Q: The target is 40S ribosomal protein S12: MSDVETDDAPAPTPAPAPVSGGPMDVNQALQEVLKKALIHDGVVHGLHEAAKALDKRQAVLCVLAENCDEPRYKQLVQALCAEHQIDLIKVDNNKKLGEWSGLCKIDSTGKARKVVGSSCVVIKDFGEESPALDVLKEYLKNNK

The starting binder is an antibody Fv: VH: QVQLQESGPGLVKPSQTLSLTCSFSGFSLSTAFDGVGWIRQPSGKGLEWLAYINGADDKDYNPSLKSRLTISKDTSKNQVSLKITSVTAADTAVYFCAREVVLQYAYWGQGTLVTVSS VL: DIQMTQSTSSLSASVGDRVTITCRASQRINRFLAWYQQKPGKAVKLLIYYADLLHSGVPSRFSGSGSGTDYTLTISSLQQEDFATYFCQQSYSGAVTFGQGTKLEIK

Predicted complex (target, then binder):
Amino acid sequence: MSDVETDDAPAPTPAPAPVSGGPMDVNQALQEVLKKALIHDGVVHGLHEAAKALDKRQAVLCVLAENCDEPRYKQLVQALCAEHQIDLIKVDNNKKLGEWSGLCKIDSTGKARKVVGSSCVVIKDFGEESPALDVLKEYLKNNK
Amino acid sequence: QVQLQESGPGLVKPSQTLSLTCSFSGFSLSTAFDGVGWIRQPSGKGLEWLAYINGADDKDYNPSLKSRLTISKDTSKNQVSLKITSVTAADTAVYFCAREVVLQYAYWGQGTLVTVSS
Amino acid sequence: DIQMTQSTSSLSASVGDRVTITCRASQRINRFLAWYQQKPGKAVKLLIYYADLLHSGVPSRFSGSGSGTDYTLTISSLQQEDFATYFCQQSYSGAVTFGQGTKLEIK
Repeated sequence: MSDVETDDAPAPTPAPAPVSGGPMDVNQALQEVLKKALIHDGVVHGLHEAAKALDKRQAVLCVLAENCDEPRYKQLVQALCAEHQIDLIKVDNNKKLGEWSGLCKIDSTGKARKVVGSSCVVIKDFGEESPALDVLKEYLKNNK
Repeated sequence: QVQLQESGPGLVKPSQTLSLTCSFSGFSLSTAFDGVGWIRQPSGKGLEWLAYINGADDKDYNPSLKSRLTISKDTSKNQVSLKITSVTAADTAVYFCAREVVLQYAYWGQGTLVTVSS
Repeated sequence: DIQMTQSTSSLSASVGDRVTITCRASQRINRFLAWYQQKPGKAVKLLIYYADLLHSGVPSRFSGSGSGTDYTLTISSLQQEDFATYFCQQSYSGAVTFGQGTKLEIK
């Protein structure tokens, strides 16, 4: 892991209700997309490995945590995405991004434990198509 | 293809203002993460960063020279200009402009020599 | 300002040699370190950025490494065209600053 923080906290706290609500909000769609990409071995973790994937134009989506404590790294990722026209989604918390992208252990109750934060996650391959991916693609199309 | 070319006066007398122009092609200054900077190199010496401007009109200057430097752009002409006031012999150098990409100066011009001499 | 120090000003080597050039920052720069090649009469070329990412079109014999304050450029098998001066540069904080340069002379 190239991320700067490890957290032994229990399972993530429930997110507040989304303002726009709906059958599947963007955060739920992103979680499902990350899950399917992870199963397909299409997810890259870590600051250095993410930068490599962006540089080589291997990414179809970049997810960046706003609470990254390295402002220059955030600028690098944004610049790489702009240069190579890679879609970028920002999330507010690196611990949640780590959990959603598989940097954790799953206990017998299905809760995530030993979550490791990730400031940047890159998807190289979405894997299987899904309703969640359709939601996410529509969001990206409308919010560019 | 990204290309940059510096133009300048060649010879400038002490106390005058040195004006340099960078003409470029193959890109535009469109975002805060795209920019052009100026770097100089006195004969037989290292590189000294002077100034930077990006597509959002953010500007940054070498603090040791800031009072004498002005950087500007003309996006319709694909040009960036640098002025250096009150020049002395210490300002004799090869002057480069370079495109900043991914926070680094990825593409450089060939450089233009400016000599400050009476 | 962050000072960049290249302790070796000149280095001689033969074609085929493995060459290492070092650079040290006066404070941690978190991999925001680039390497440039300068030949007389030629445009400066970016070789490596973010400590070890190879710029487009740069031969794979060039590689970078390091973290924190200590960084290196390695040429795995020196070629005739690699005669040049090499500069490191930090872009982490404050004014952009360059190392003093290391001139690579081919025997």

Where do they meet?

A: On a mostly helical surface of the target, comprising His48, Ala51, Lys52 and Asp55, a stretch from Arg72 to Glu83, and the loop residue Glu70. Numbering runs sequentially along each chain, not by an antibody scheme. The structures, and whether a change helps, harms or preserves binding, are computed rather than measured.

Q: Heavy-chain Val102 rests against target Leu80, and light-chain Leu53 against target Ala51 and Lys52. How do Val102Ile and Leu53Ser together alter recognition?

A: Predicted recognition worsens greatly, so neither is kept. The mutant has no reliable pose, and the effects of the two changes can't be separated.

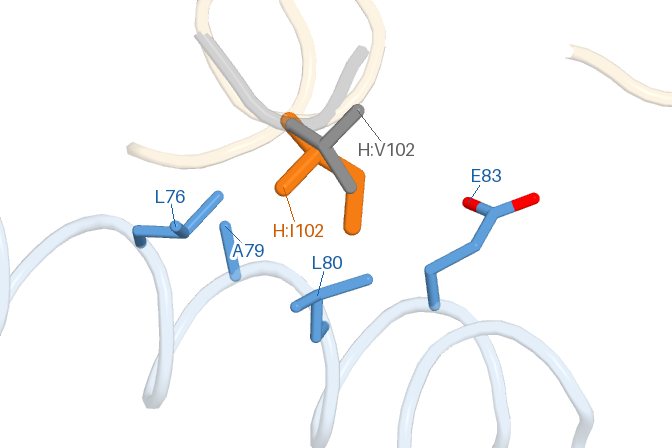
Heavy-chain Val102Ile overlaid on the earlier pose, with the old side chain gray, the new one orange, and target Leu76, Ala79, Leu80 and Glu83 blue. Each close-up shows one of several predicted models, with close polar atoms joined by dashes; a bond that most other predictions lack is treated as absent in the text.

Q: Light-chain Ser91, in CDR-L3, makes a backbone hydrogen bond to target Arg72. Tell me whether Ser91Glu affects binding.

A: It seems to: predicted binding weakens, and serine stays. An acid near arginine sounds attractive, but there is no dependable pose to explain the loss.

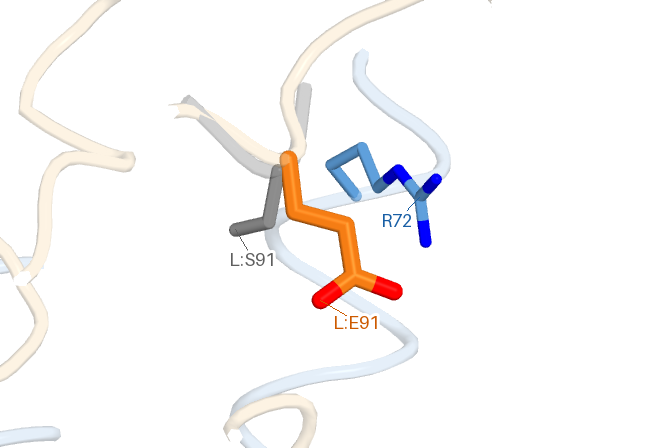
Light-chain Ser91Glu beside target Arg72.

Q: Light-chain Leu53 meets target Ala51 and Lys52 from CDR-L2. With Leu53Phe, is binding tightened or loosened?

A: Tightened, by the look of the prediction, making this the best design so far. Phenylalanine keeps both contacts and adds target His48 and Asp55, so its broad ring probably covers the helix better. Light-chain Tyr49 and Asp52 give up some packing, while heavy-chain Val102 reaches target Glu83.

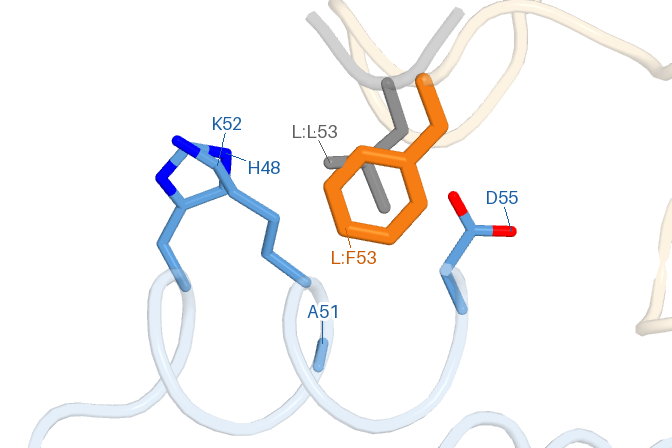
Light-chain Leu53Phe with target His48, Ala51, Lys52 and Asp55.

Q: Heavy-chain Val101, in CDR-H3, grazes target Glu83. Does Val101Ile give better affinity than the best design so far?

A: No, predicted affinity is about equal, and valine stays. Isoleucine presses against target Glu83, but heavy-chain Val102 loses that contact, so the effects may cancel.

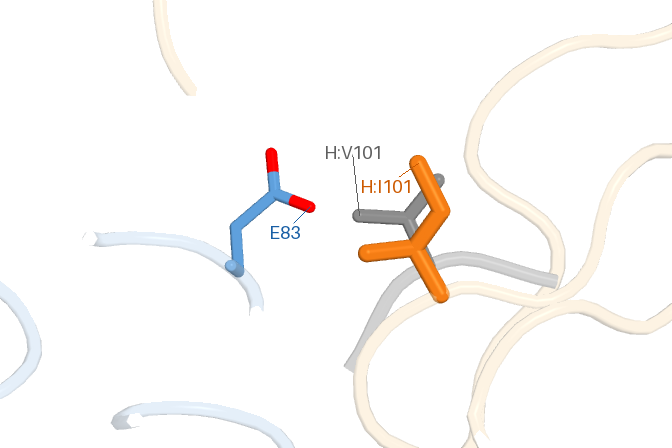
Heavy-chain Val101Ile beside target Glu83.

Q: Light-chain Asn30, in CDR-L1, hydrogen-bonds to target Glu70. What verdict would you give Asn30Tyr?

A: Unfavourable; computed binding goes down, and the change is dropped. Tyrosine finds no lasting contact, and light-chain Tyr92 also loses its hydrogen bond to target Glu70. The small amide probably fits beside that acid better than a bulky ring.

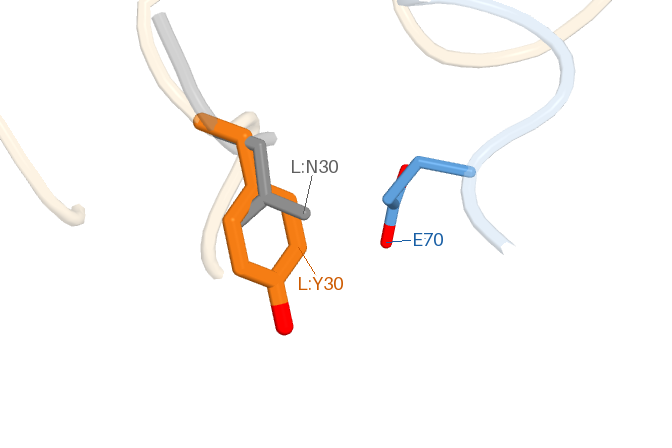
Light-chain Asn30Tyr beside target Glu70.

Q: Heavy-chain Val102 now touches target Ala79, Leu80 and Glu83, and light-chain Ser91 retains its backbone bond to target Arg72. How does Val102Met with Ser91Glu alter recognition?

A: Modelled recognition worsens sharply, so both are discarded. Methionine keeps valine's contacts, and glutamate adds a salt bridge with target Arg72 to the backbone bond. These contacts don't explain the loss, though Ser91Glu is also unfavourable alone.

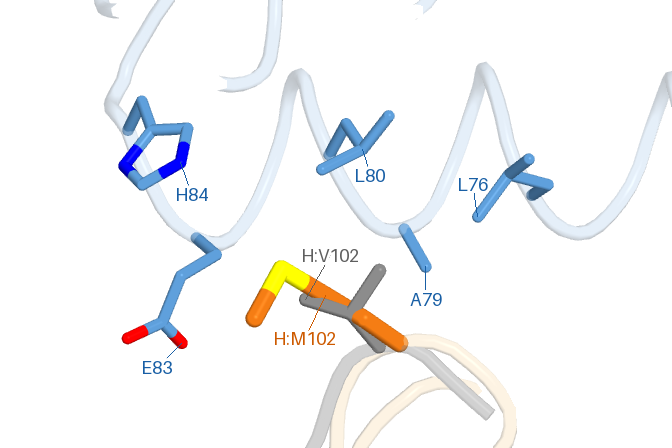
Heavy-chain Val102Met with target Leu76, Ala79, Leu80, Glu83 and His84.

Q: Neither heavy-chain Gln104, in CDR-H3, nor light-chain Gly94, in CDR-L3, steadily touches the target. Tell me whether Gln104Ser with Gly94Lys affects binding.

A: It seems to: predicted binding improves, and both join light-chain Phe53 in the best design so far. The serine makes no steady contact, while the lysine brushes target Arg72 and Gln75. Heavy-chain Leu103 gains contact with target Arg72, and light-chain Tyr92 loses its bond to target Glu70. The loops may settle better, but neither change can be credited alone.

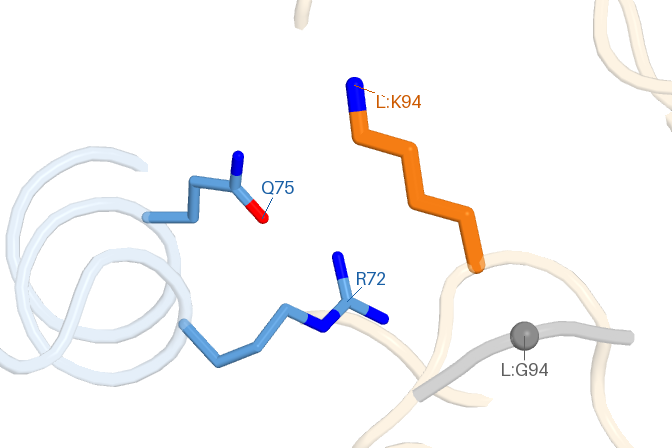
Light-chain Gly94Lys near target Arg72 and Gln75, with the old binder overlaid on the new pose.

Q: Heavy-chain Val102 still lies against target Ala79, Leu80 and Glu83. Does Val102Leu give better affinity?

A: No, about equal affinity is expected, so valine remains. Leucine holds target Ala79 and Leu80, but both it and heavy-chain Val101 lose Glu83, while light-chain Tyr50 gains target Tyr73. This nonpolar patch apparently accepts either side chain.

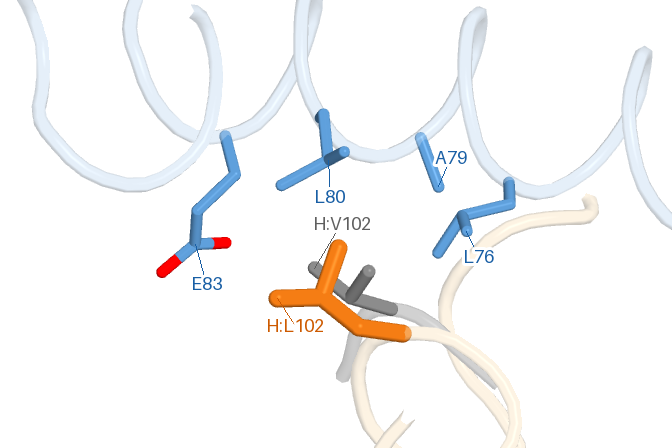
Heavy-chain Val102Leu with target Leu76, Ala79, Leu80 and Glu83.

Q: Heavy-chain Ala56, in CDR-H2, has no stable target contact. What is your verdict on Ala56Asp?

A: Strongly unfavourable; predicted binding goes down, and alanine stays. No trustworthy pose emerges, so contacts offer no explanation. A further acid beside heavy-chain Asp57 and Asp58 might disturb the loop.

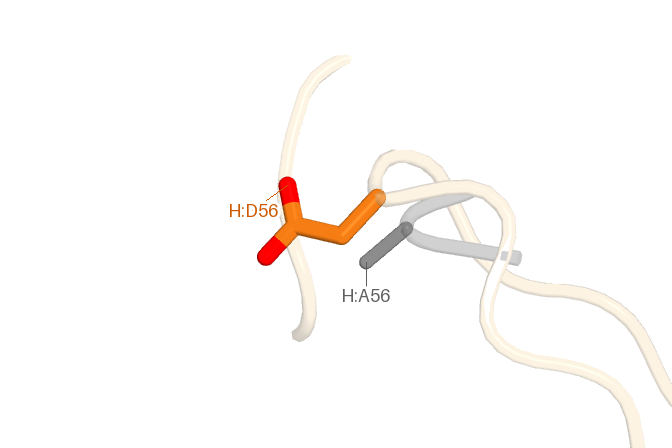
Heavy-chain Ala56Asp, with no target residue near enough to draw.

Q: Light-chain Tyr50, in CDR-L2, leans on target His48 and Leu76. With Tyr50Leu, is binding tightened or loosened?

A: Much loosened in the prediction, so tyrosine is retained. Leucine touches only target Leu76, and the pose shifts: heavy-chain Val102 trades target Ala79 for Leu76, and heavy-chain Leu103 loses target Gln75. The ring probably spans the two helical stretches in a way leucine cannot.

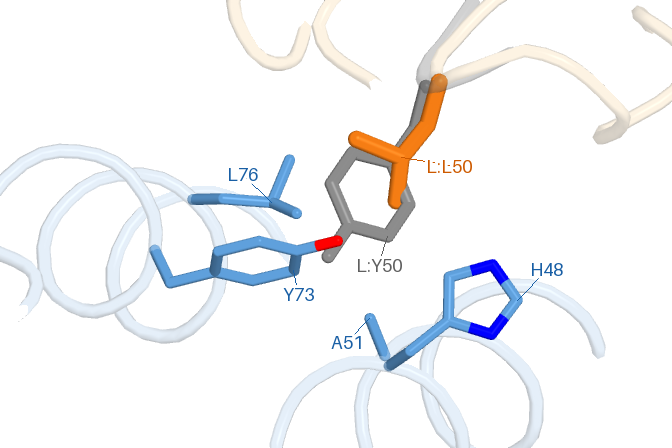
Light-chain Tyr50Leu with target His48, Ala51, Tyr73 and Leu76.

Q: Light-chain Phe32, in CDR-L1, nestles against target Arg72, Tyr73 and Leu76. How does Phe32Arg alter recognition?

A: Recognition is predicted to worsen greatly, and phenylalanine stays. The mutant can't be placed with confidence. Plausibly it sacrifices aromatic packing while bringing positive charge close to target Arg72.

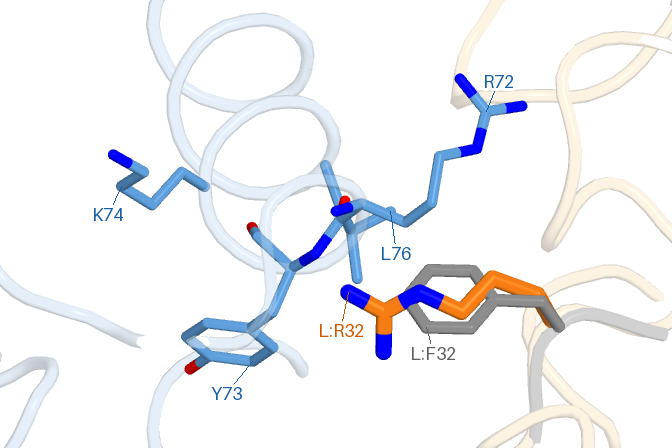
Light-chain Phe32Arg overlaid on the earlier pose, with target Arg72, Tyr73, Lys74 and Leu76.

Q: Light-chain Tyr49, in the framework, hydrogen-bonds to target Asp55, and light-chain Lys94 skims target Arg72 and Gln75. Tell me whether Tyr49Phe with Lys94Gly affects binding.

A: It seems to: computed binding weakens severely, and neither is adopted. The pose is uncertain. Phenylalanine lacks the bonding hydroxyl, and glycine undoes part of an earlier favourable pair, so either or both could be responsible.

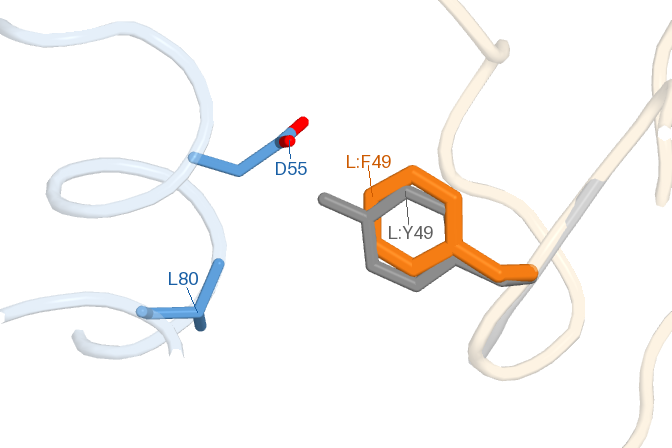
Light-chain Tyr49Phe overlaid on the earlier pose, with target Asp55 and Leu80.

Q: Light-chain Phe53 covers target His48, Ala51, Lys52 and Asp55. Does Phe53Asn tighten or loosen binding?

A: It loosens predicted binding a great deal and is set aside. Asparagine loses target His48 and only grazes the others, probably being too small and polar to replace the ring. Light-chain Tyr49 and Tyr50 pick up contacts, but heavy-chain Val102 loses target Ala79 and Glu83.

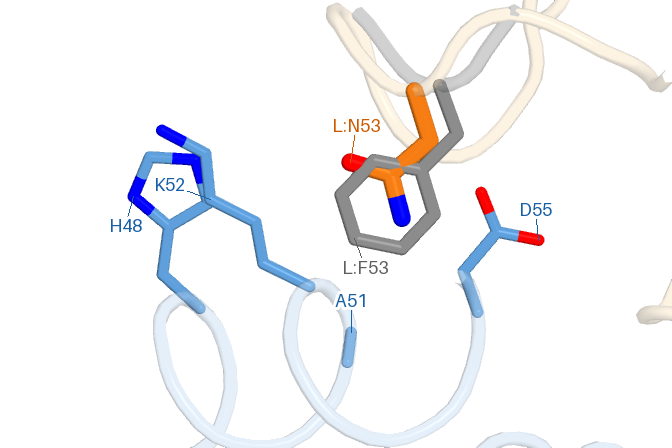
Light-chain Phe53Asn with target His48, Ala51, Lys52 and Asp55.

Q: Light-chain Asp52, in CDR-L2, hydrogen-bonds to target His48. Does Asp52Ser give better affinity than the best design so far?

A: No, far poorer predicted affinity, so aspartate stays. Serine has no lasting contact, and the binder sits differently, suggesting that the bond helps set its orientation.

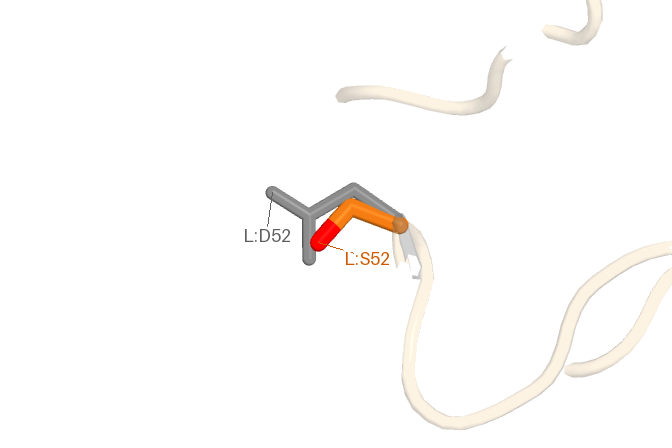
Light-chain Asp52Ser, with the old binder overlaid on the new pose and no target residue near enough to draw.

Q: Back at light-chain Phe53, lying across target His48, Ala51, Lys52 and Asp55, what verdict would you give Phe53Tyr?

A: Unfavourable; modelled binding falls steeply, and the change is rejected. Tyrosine gains a hydrogen bond to the backbone of target Lys52 but loses His48, as do light-chain Tyr50 and Asp52. Light-chain Asn30 also loses its bond to target Glu70. Accommodating the hydroxyl may pull CDR-L2 away from the histidine.

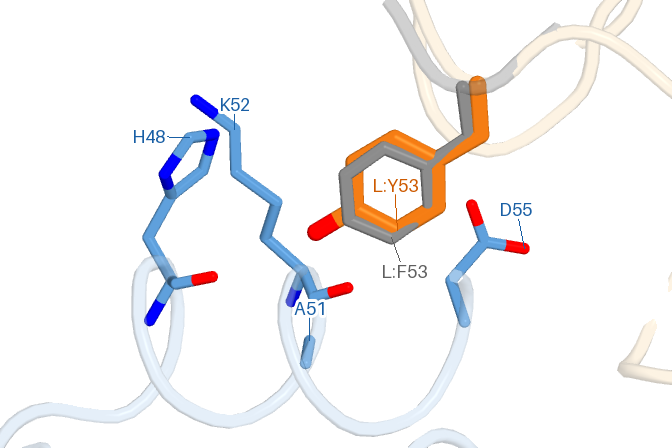
Light-chain Phe53Tyr with target His48, Ala51, Lys52 and Asp55.

Q: Starting from those same phenylalanine contacts, how does light-chain Phe53Lys alter recognition?

A: Predicted recognition worsens greatly, so phenylalanine remains. Lysine touches target His48 and Ala51 but not Lys52 or Asp55. Heavy-chain Arg99 gains a salt bridge with target Glu83, while heavy-chain Val102 and Leu103 shed contacts. A flexible, positive side chain is probably a poor substitute for a flat ring beside target Lys52.

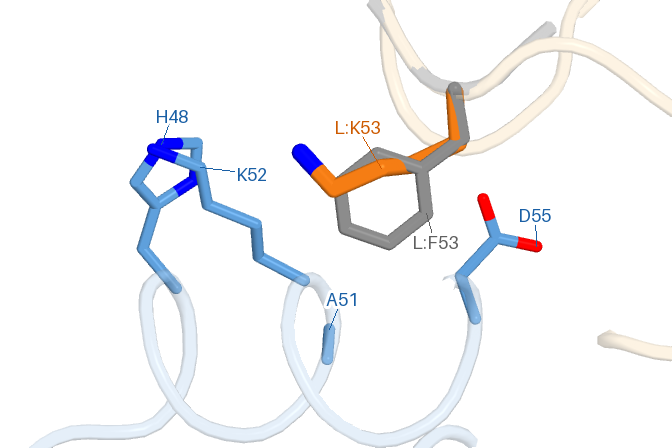
Light-chain Phe53Lys with target His48, Ala51, Lys52 and Asp55.

Q: Which design comes out best overall?

A: The one carrying heavy-chain Gln104Ser with light-chain Leu53Phe and Gly94Lys. It is predicted to bind far better than the start, with a confidently modelled interface.

Its sequence is: VH: QVQLQESGPGLVKPSQTLSLTCSFSGFSLSTAFDGVGWIRQPSGKGLEWLAYINGADDKDYNPSLKSRLTISKDTSKNQVSLKITSVTAADTAVYFCAREVVLSYAYWGQGTLVTVSS VL: DIQMTQSTSSLSASVGDRVTITCRASQRINRFLAWYQQKPGKAVKLLIYYADFLHSGVPSRFSGSGSGTDYTLTISSLQQEDFATYFCQQSYSKAVTFGQGTKLEIK

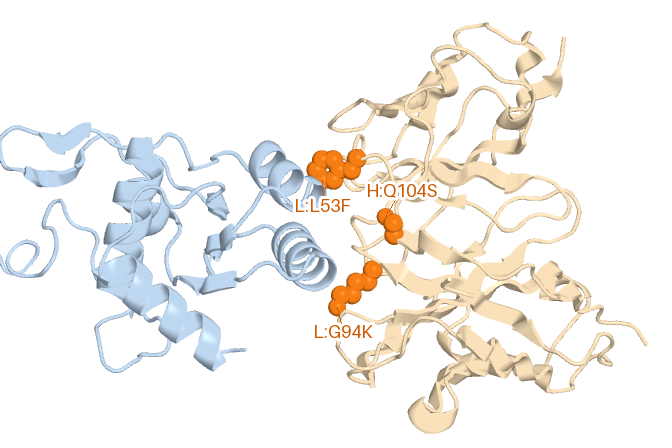
The whole final complex, with the target pale blue, the binder pale orange, and side chains that differ from the start as orange spheres.

Q: So what does this target want from a binder?

A: The predictions favour light-chain aromatic rings against the helices: Phe53 over target His48, Ala51, Lys52 and Asp55, Tyr50 bridging target His48 and Leu76, and Phe32 against target Arg72, Tyr73 and Leu76. Around them, they favour hydrogen bonds from light-chain Asp52 to target His48, from light-chain Asn30 to target Glu70, and possibly from light-chain Tyr49 to target Asp55.

The heavy chain supplies nonpolar packing, with valine or leucine at 102 on target Ala79 and Leu80. Heavy-chain Phe33 and Leu103 also lie on that helix, though neither is varied. Heavy-chain Ser104 and light-chain Lys94 are favoured as a pair.

The predictions discourage acids at light-chain 91 and heavy-chain 56, arginine at light-chain 32, and polar or charged side chains at light-chain 53, even tyrosine. An added hydrogen bond or salt bridge does not by itself mean better predicted binding.